Q: What are the two sequences?

A: The target is a GCN5 N-acetyltransferase from Rhodobacterales, possibly one domain of it: MDVRIRPLVRDDSAAVGRIFFLAVHEGTRTAYTAAERLAWAGETIDLASWATRVAQLQGRVAELNGEPVGVMTIDARGYIDLAFVLPSCAGRGIGARLLRACAARAADLGATALSAHASLVARPFFEAQGWHVEAQEIVERRGVPLRRFRMTGPLPTDR

The starting binder is a nanobody: QVQLQESGGGLVQAGGSLRLSCAASGSIFRLYDNGWYRQAPGKQRELLASISVSGSAIYADSVKDRFTISRDNAKNTVYLQINSLKPEDTAVYYCNSEPPFPFSRPPNYWGQGTQVTVSS

A model of the two together, with the target as the first chain:
Amino acid sequence: MDVRIRPLVRDDSAAVGRIFFLAVHEGTRTAYTAAERLAWAGETIDLASWATRVAQLQGRVAELNGEPVGVMTIDARGYIDLAFVLPSCAGRGIGARLLRACAARAADLGATALSAHASLVARPFFEAQGWHVEAQEIVERRGVPLRRFRMTGPLPTDR
Amino acid sequence: QVQLQESGGGLVQAGGSLRLSCAASGSIFRLYDNGWYRQAPGKQRELLASISVSGSAIYADSVKDRFTISRDNAKNTVYLQINSLKPEDTAVYYCNSEPPFPFSRPPNYWGQGTQVTVSS
């Protein structure tokens, strides 16, 4: 099956909201309680908020057979705000392909390193890509404490 | 950066009402969710209400029939209308701004708080 990586566009906001919602509620069940997932992703998808949020983000979308199945955002300084793949598409290397495309764009814009705040679920993905934990943190979301990891990673090098 | 300043607290008789305001400064207010919390002496800070950038609100069960959160993006202000006040509502009330993604670079931002005291 063909996975295609393409630029994130404003019209993707509904798909981004869906990927985020499913990745959190279904994809993090082994690491986060129902209350934590509810605080993180909400009870329903807030499409109007996602339209506003996506308008402020740059990144890449992964499509499988023309359907969005993953998203990763990155800014010009190499910071990743979102990194999610649909649970049904996990384990197919889609996250690594998204990261490679995002990292190439950030390097073109002058970034010298990559960084993110990772969840318990995202941390092993980033470590497999050569990233390191710089600090553990607790962030409060809607009154619920969530553990997160501030992480940095290298830009990929050519071979 | 976001800076927040609460106002509108004070002393009120049981059964009364107050309208709390949270004035925000900084260019990114419209991109954040906002919440109102309270903390009574010796207790943990608790969420009362949260409102998204689109105006979608959630409430703690203990207050949802008495409190109303709203936001005015043109004025960079969040409000909490607190009605039918009881002595147990006595606390310092804080507003905050939260990134919509808890795994994002900006921190949560908090105001200094405003005291609400409800006499019987």
């Amino acid at each position: 099956m063909d996975v295609r990586i393409r630029p994130l566009v404003r019209d993707d906001s509904a798909a981004v909201g869906r990927i985020f919602f499913l990745a959190v509620h279904e994809g993090t069940r082994t690491a986060y309680t129902a209350a934590e997932r509810l605080a993180w992703a909400g009870e329903t998808i807030d499409l109007a908020s996602w339209a506003t949020r996506v308008a402020q983000l740059q990144g890449r979308v992964a499509e499988l057979n023309g359907e969005p199945v993953g998203v990763m955002t990155i800014d010009a300084r190499g910071y990743i705000d979102l990194a999610f793949v649909l649970p049904s598409c996990a384990g197919r290397g889609i996250g690594a392909r998204l990261l490679r495309a995002c990292a190439a764009r950030a390097a073109d814009l002058g970034a010298t390193a990559l960084s993110a705040h990772a969840s318990l679920v995202a941390r092993p993905f980033f470590e497999a890509q050569g990233w390191h934990v710089e600090a553990q943190e607790i962030v409060e979301r809607r009154g619920v404490p969530l553990r997160r990891f501030r992480m940095t990673g290298p830009l990929p090098t050519d071979r | 950066q976001v800076q927040l300043q609460e106002s509108g607290g004070g002393l009120v008789q049981a059964g009364g009402s107050l309208r709390l305001s949270c004035a925000a400064s900084g260019s990114i207010f419209r991109l954040y969710d906002n919440g109102w919390y309270r903390q009574a002496p010796g207790k943990q800070r608790e969420l009362l209400a949260s409102i998204s950038v689109s105006g979608s609100a959630i409430y703690a069960d203990s207050v949802k029939d008495r409190f109303t959160i709203s936001r005015d993006n043109a004025k960079n202000t969040v409000y909490l209308q607190i009605n039918s006040l009881k002595p147990e509502d006595t606390a310092v009330y804080y507003c905050n701004s939260e990134p919509p993604f808890p795994f994002s670079r900006p921190p949560n931002y908090w105001g200094q708080g405003t005291q609400v005291t409800v006499s019987s």

Numbering runs sequentially along each chain, with no antibody scheme. All structures and binding effects here are model predictions, not experimental findings.

Q: Where does the nanobody sit?

A: Its CDR3 lies among target F20, W40, W50, L82 and H117, with D81 nearby. CDR2 meets the target helix around S49, while binder D33 and E98 face an arginine cluster, target R53, R141 and R142.

Q: What happens with F101→S and R105→F in CDR3?

A: Binder F101 packs against target W50, R53, L57 and L82, while R105 forms a salt bridge with target D75 and rests on Y79. The variant is expected to be a much weaker binder than the start. Serine hardly reaches the target, and F105 adds contact with target H117 but cannot pair with D75. Both losses may contribute.

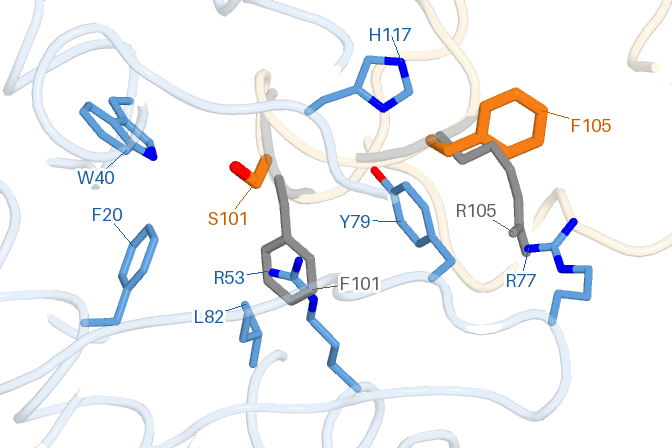
F101→S and R105→F near target W40, R53, Y79 and L82, with old side chains gray, new ones orange and target residues blue. The close-ups each come from a single predicted structure, whose polar contacts are dashed; the description keeps to bonds found in a majority of the models.

Q: What about F101→W with F103→S?

A: Binder F101 has the same starting contacts, and F103 lies against target W40, H117, A118, S119, L146 and R148. The calculation strongly disfavors the pair. W101 packs against target F20, W40 and L82, while S103 makes only hydrogen bonds, to Y79 and D81. Losing the broad packing at 103 is a plausible cause, though the substitutions are not separated here.

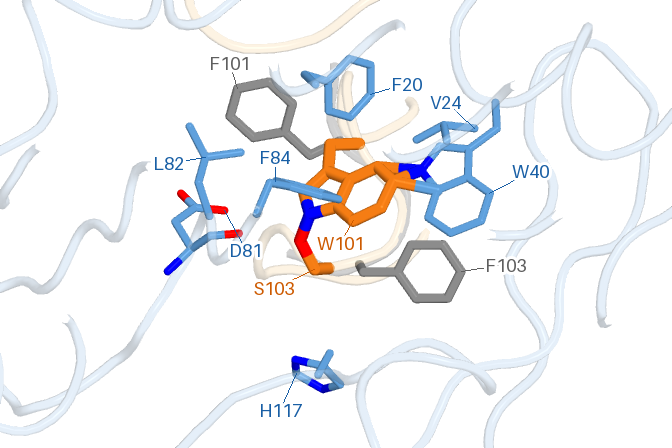
F101→W and F103→S beside target F20, W40, D81, L82 and H117.

Q: And L31→W with D33→T, in CDR1?

A: Binder L31 touches target Q56, and D33 forms salt bridges with all three clustered arginines. Together the changes are expected to hurt badly. W31 lies against target S49 and T52, T33 merely touches R142, and binder S52 loses its hydrogen bonds. The missing charge probably matters, but the bulky tryptophan may also unsettle CDR2.

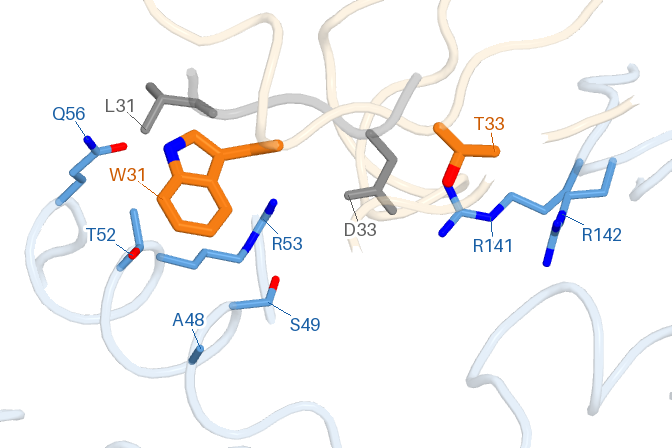
L31→W and D33→T with target S49, T52, R53, R141 and R142.

Q: How does F101→Y fare alone?

A: It adds a hydroxyl to the ring that meets target W50, R53, L57 and L82. Predicted binding is about unchanged, so the start remains the current lead. Y101 packs against target F20, D81 and L82, apparently trading one set of contacts for a comparable one.

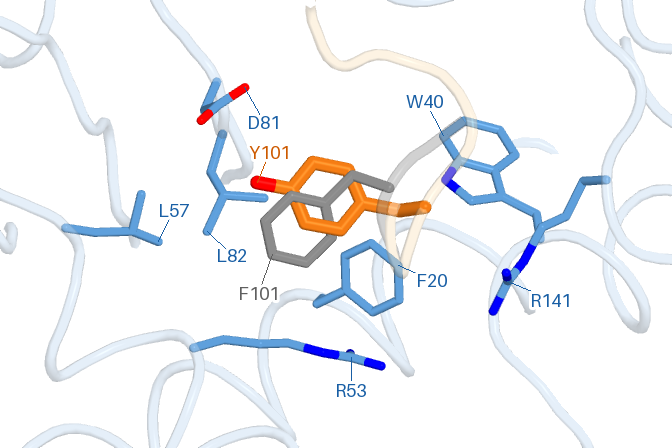
F101→Y among target F20, R53, L57, D81 and L82.

Q: What do S54→G and S56→K do in CDR2?

A: Binder S54 hydrogen-bonds to target D46 and S49 and touches A48, while S56 only grazes D46. This variant is a better predicted binder and becomes the current lead, carrying both substitutions forward. G54 bonds to target S49 through its backbone, and K56 bonds to T44 and lies along D46. Glycine may ease the fit against the helix, and lysine suits an acidic neighbor, but neither can be credited alone.

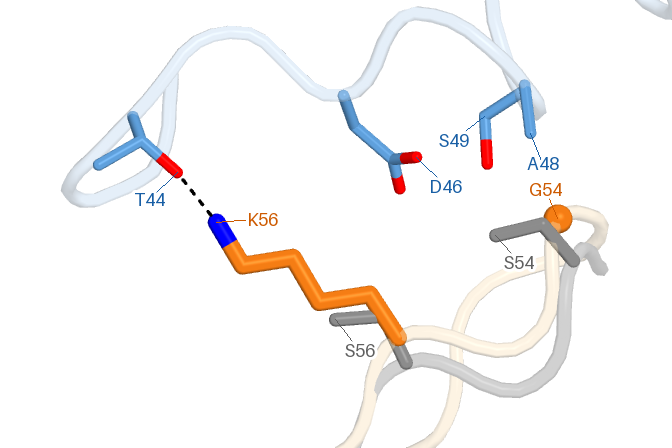
S54→G and S56→K facing target T44, D46, A48 and S49.

Q: What of S50→A with P102→L?

A: Binder S50, in CDR2, scarcely meets target R142, and P102 packs against target W40, R141 and L146. The pair is predicted to destabilize the complex relative to the current lead. A50 now touches R142 and L102 exchanges R141 for V139, but binder P99 and P100 lose their backbone hydrogen bonds to R141. Proline's rigidity may be what aligns that stretch.

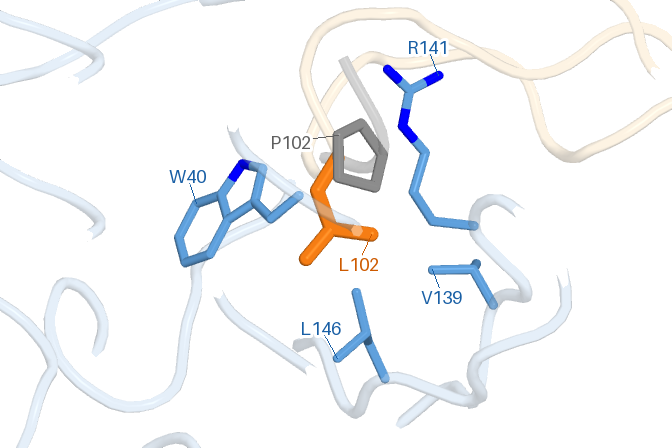
P102→L near target W40, V139, R141 and L146.

Q: And P102→D by itself?

A: Besides its packing, binder P102 makes a backbone hydrogen bond to target R148. The aspartate variant is a far poorer predicted binder. D102 retains only a faint contact with target W40, and binder D33 loses its salt bridge to R142. Despite the nearby arginines, this spot seems to suit a nonpolar ring much better than a carboxylate.

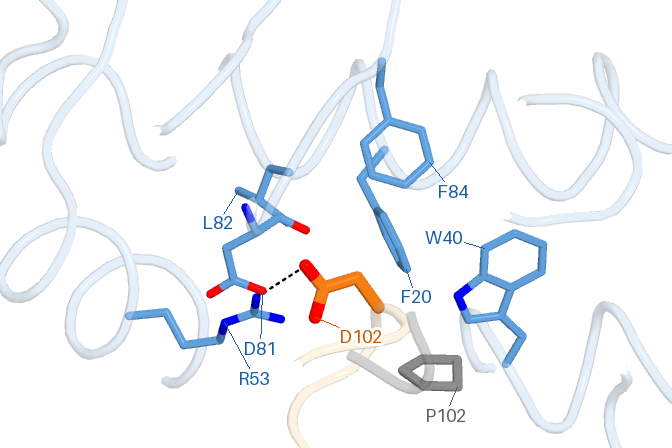
P102→D, with the old binder laid onto the new pose, near target F20, W40, R53 and L82.

Q: What comes of L31→P with P100→L?

A: Binder L31 rests on target Q56, while P100 packs against target R53 and bonds to R141 through its backbone. The combination is expected to hurt severely. P31 almost loses Q56, and although L100 still touches R53, the backbone bonds from binder 99 and 100 to R141 disappear. Adding a proline to one loop and removing one from another could reshape either.

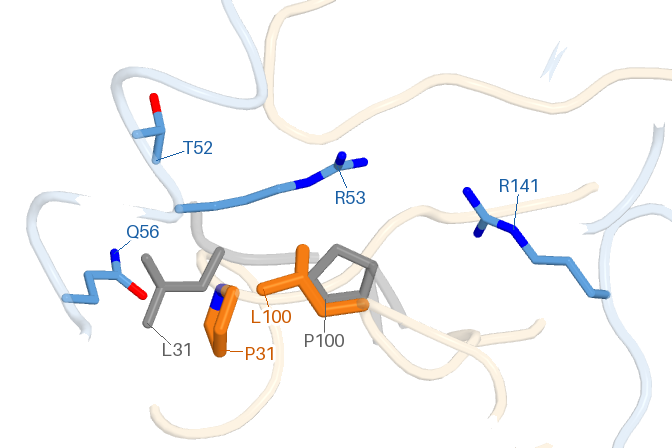
L31→P and P100→L beside target T52, R53, Q56 and R141.

Q: What does F101→W do without a second substitution?

A: In the current lead, binder F101 still contacts target W50, R53, L57 and L82. Tryptophan is predicted to stabilize the complex, so it joins G54 and K56 in a new lead. W101 gives up L57 but adds target F20 and D81, hydrogen-bonding to the latter, as binder S104 now does too. The larger ring probably fills the pocket better while offering its NH to the acid. This points to F103→S as the liability in the earlier pair, although CDR2 differed there.

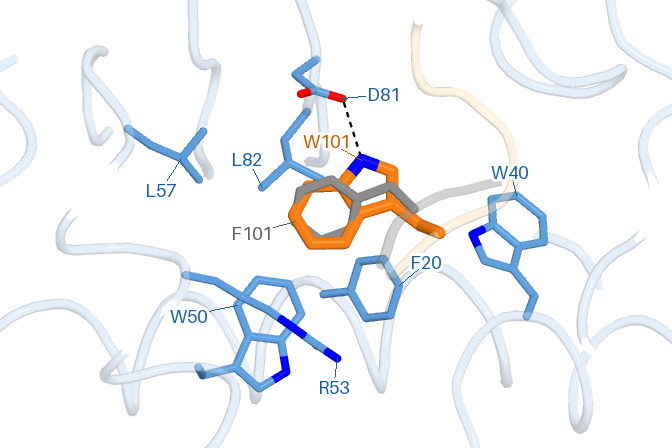
F101→W among target F20, W50, R53, D81 and L82.

Q: How about G54→F?

A: Binder G54 makes a backbone hydrogen bond to target S49. The calculation heavily disfavors phenylalanine here. F54 packs against target A48 and S49, but the backbone bond goes, as do binder S52's bonds to D46 and S49. The ring likely pushes CDR2 away from a helix that accommodates glycine or serine.

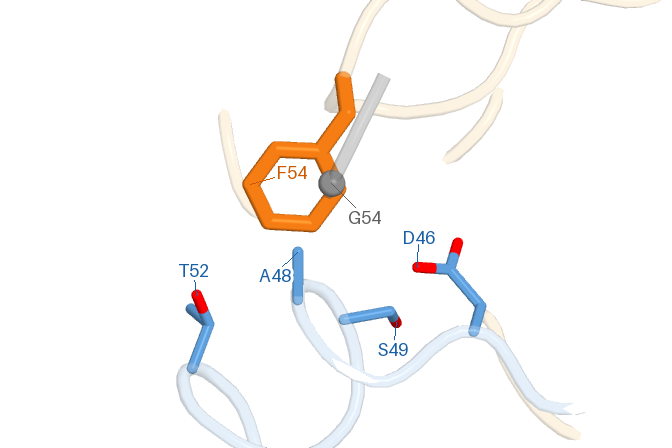
G54→F against target D46, A48, S49 and T52.

Q: And S104→I, in CDR3?

A: Binder S104 hydrogen-bonds to target D81 and, through its backbone, to R148. The variant is expected to be a weaker binder than the current lead. I104 keeps the backbone bond but only packs against D81, and binder W101's bond moves to that residue's backbone. The target carboxylate thus loses its polar partners, which probably explains the cost.

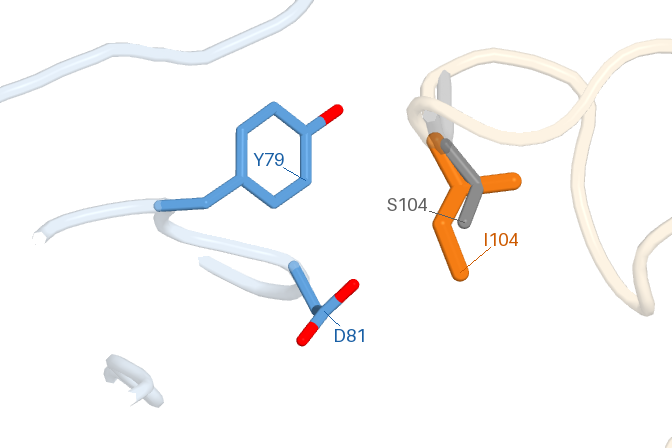
S104→I beside target Y79 and D81.

Q: What follows from S50→Q with P100→Y?

A: Binder S50 just brushes target R142, and P100 contacts target R53 and R141. The calculation finds little difference, and the current lead stays. Q50 hydrogen-bonds to R142, while Y100 keeps the backbone bond to R141, packs against target W50, R53 and L82, and bonds to D81. Binder W101 shifts from W50 and R53 toward W40 and F84, so the two rings may be sharing one surface with little net gain.

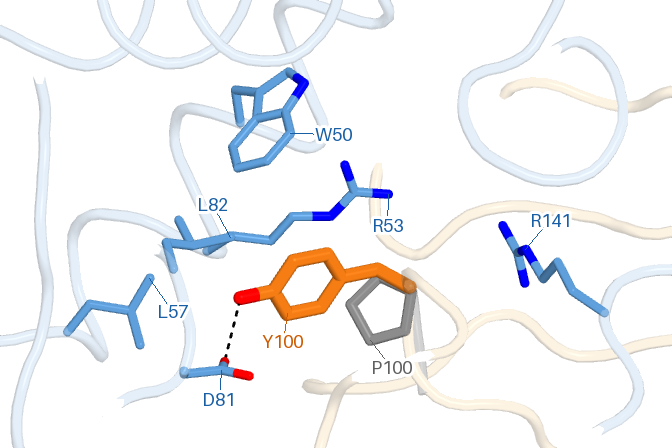
P100→Y with target W50, R53, D81, L82 and R141.

Q: What about E98→Y with S104→Y?

A: Binder E98 forms a salt bridge with target R141 and bonds to the backbone of R142, while S104 bonds to target D81. This is a much poorer predicted binder. The tyrosines pack against R141 and D81 respectively, without replacing those polar interactions, and binder Y37 loses its bond to target G143. Both charged target residues seem to prefer polar pairing to ring contact, though each substitution's share is unknown.

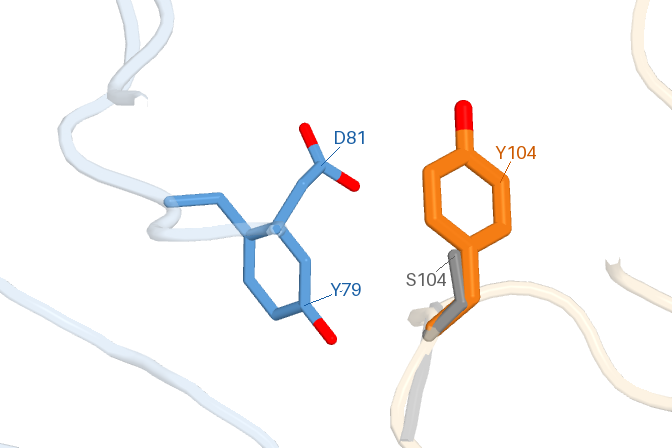
S104→Y near target Y79 and D81.

Q: And W101→M with F103→V?

A: Binder W101 spans target F20, W50, R53, D81 and L82, and F103 covers target W40, H117, A118, S119 and R148. The pair is predicted to destabilize the complex greatly. M101 touches only F20, L82 and F84, V103 loses R148, and binder D33 and E98 each lose a salt bridge. Hydrophobicity alone appears insufficient, perhaps because the rings also position the loop.

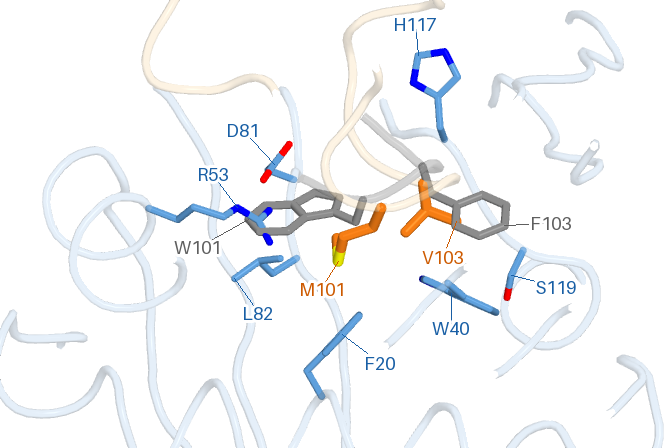
W101→M and F103→V among target F20, W40, D81, L82 and H117.

Q: What does I58→V do in CDR2?

A: Binder I58 touches target R142. Trimming it is expected neither to help nor to hurt appreciably, and the current lead is kept. V58 has no steady target contact, suggesting that this packing contributes little. Binder R105 also trades its salt bridge with target D75 for a hydrogen bond to S115, a distant change the contacts do not explain.

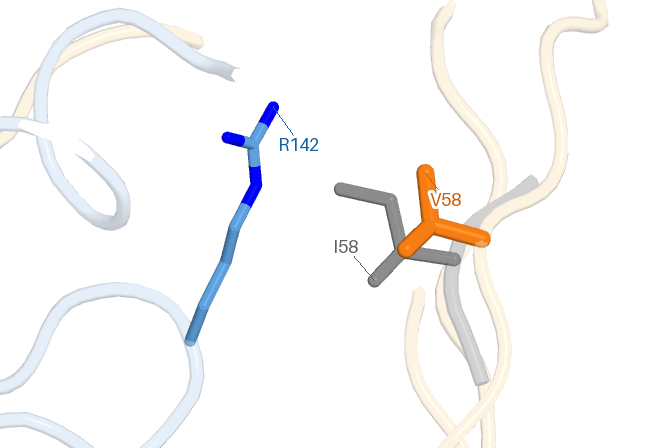
I58→V next to target R142.

Q: How do D33→L and S52→T fare?

A: Binder D33 pairs with target R53, R141 and R142, and S52 bonds to target D46 and S49. The variant is strongly disfavored by the calculation. Its placement on the target is too uncertain to describe new contacts. Removing the acid from the arginine cluster is a likely cause, but threonine's extra methyl could contribute.

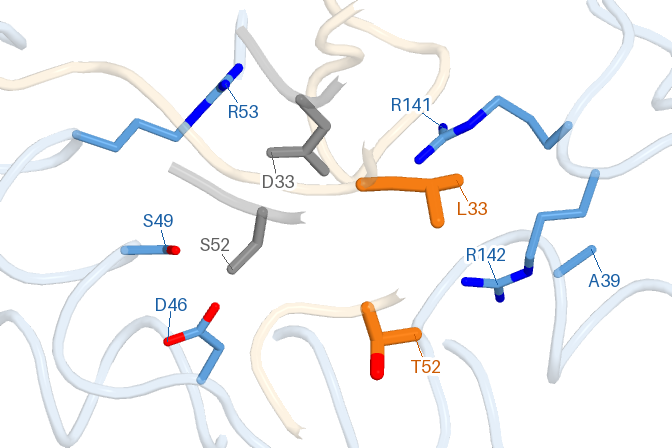
D33→L and S52→T with target D46, S49, R53, R141 and R142.

Q: Which design is best overall?

A: The one carrying S54→G, S56→K and F101→W is expected to be a stronger binder than the start, and its interface is confidently modelled: QVQLQESGGGLVQAGGSLRLSCAASGSIFRLYDNGWYRQAPGKQRELLASISVGGKAIYADSVKDRFTISRDNAKNTVYLQINSLKPEDTAVYYCNSEPPWPFSRPPNYWGQGTQVTVSS

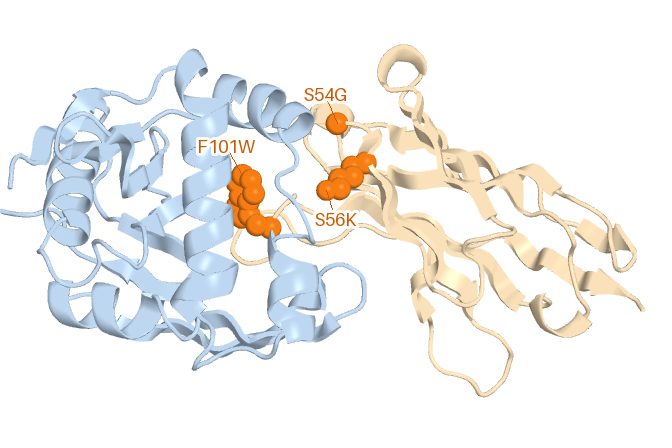
The whole final complex, with the target pale blue, the binder pale orange and side chains that differ from the start as orange spheres.

Q: What does this target want from a binder?

A: The predictions favor a large aromatic at binder 101, ideally tryptophan, with proline at 102 and serine at 104, where 101 and 104 can both bond to target D81. They also favor keeping binder F103 against target W40 and H117, and the acids D33 and E98 facing the arginines, though these are changed only in paired substitutions. In CDR2, they prefer glycine at 54 together with lysine at 56, with S52 bonded to target D46 and S49.

Binder 58 tolerates valine, and 50 and 100 accept glutamine and tyrosine together. The predictions argue against bulk at 54, aspartate at 102, a nonpolar side chain at 104, shrinking the CDR3 aromatics, and neutralizing the acids.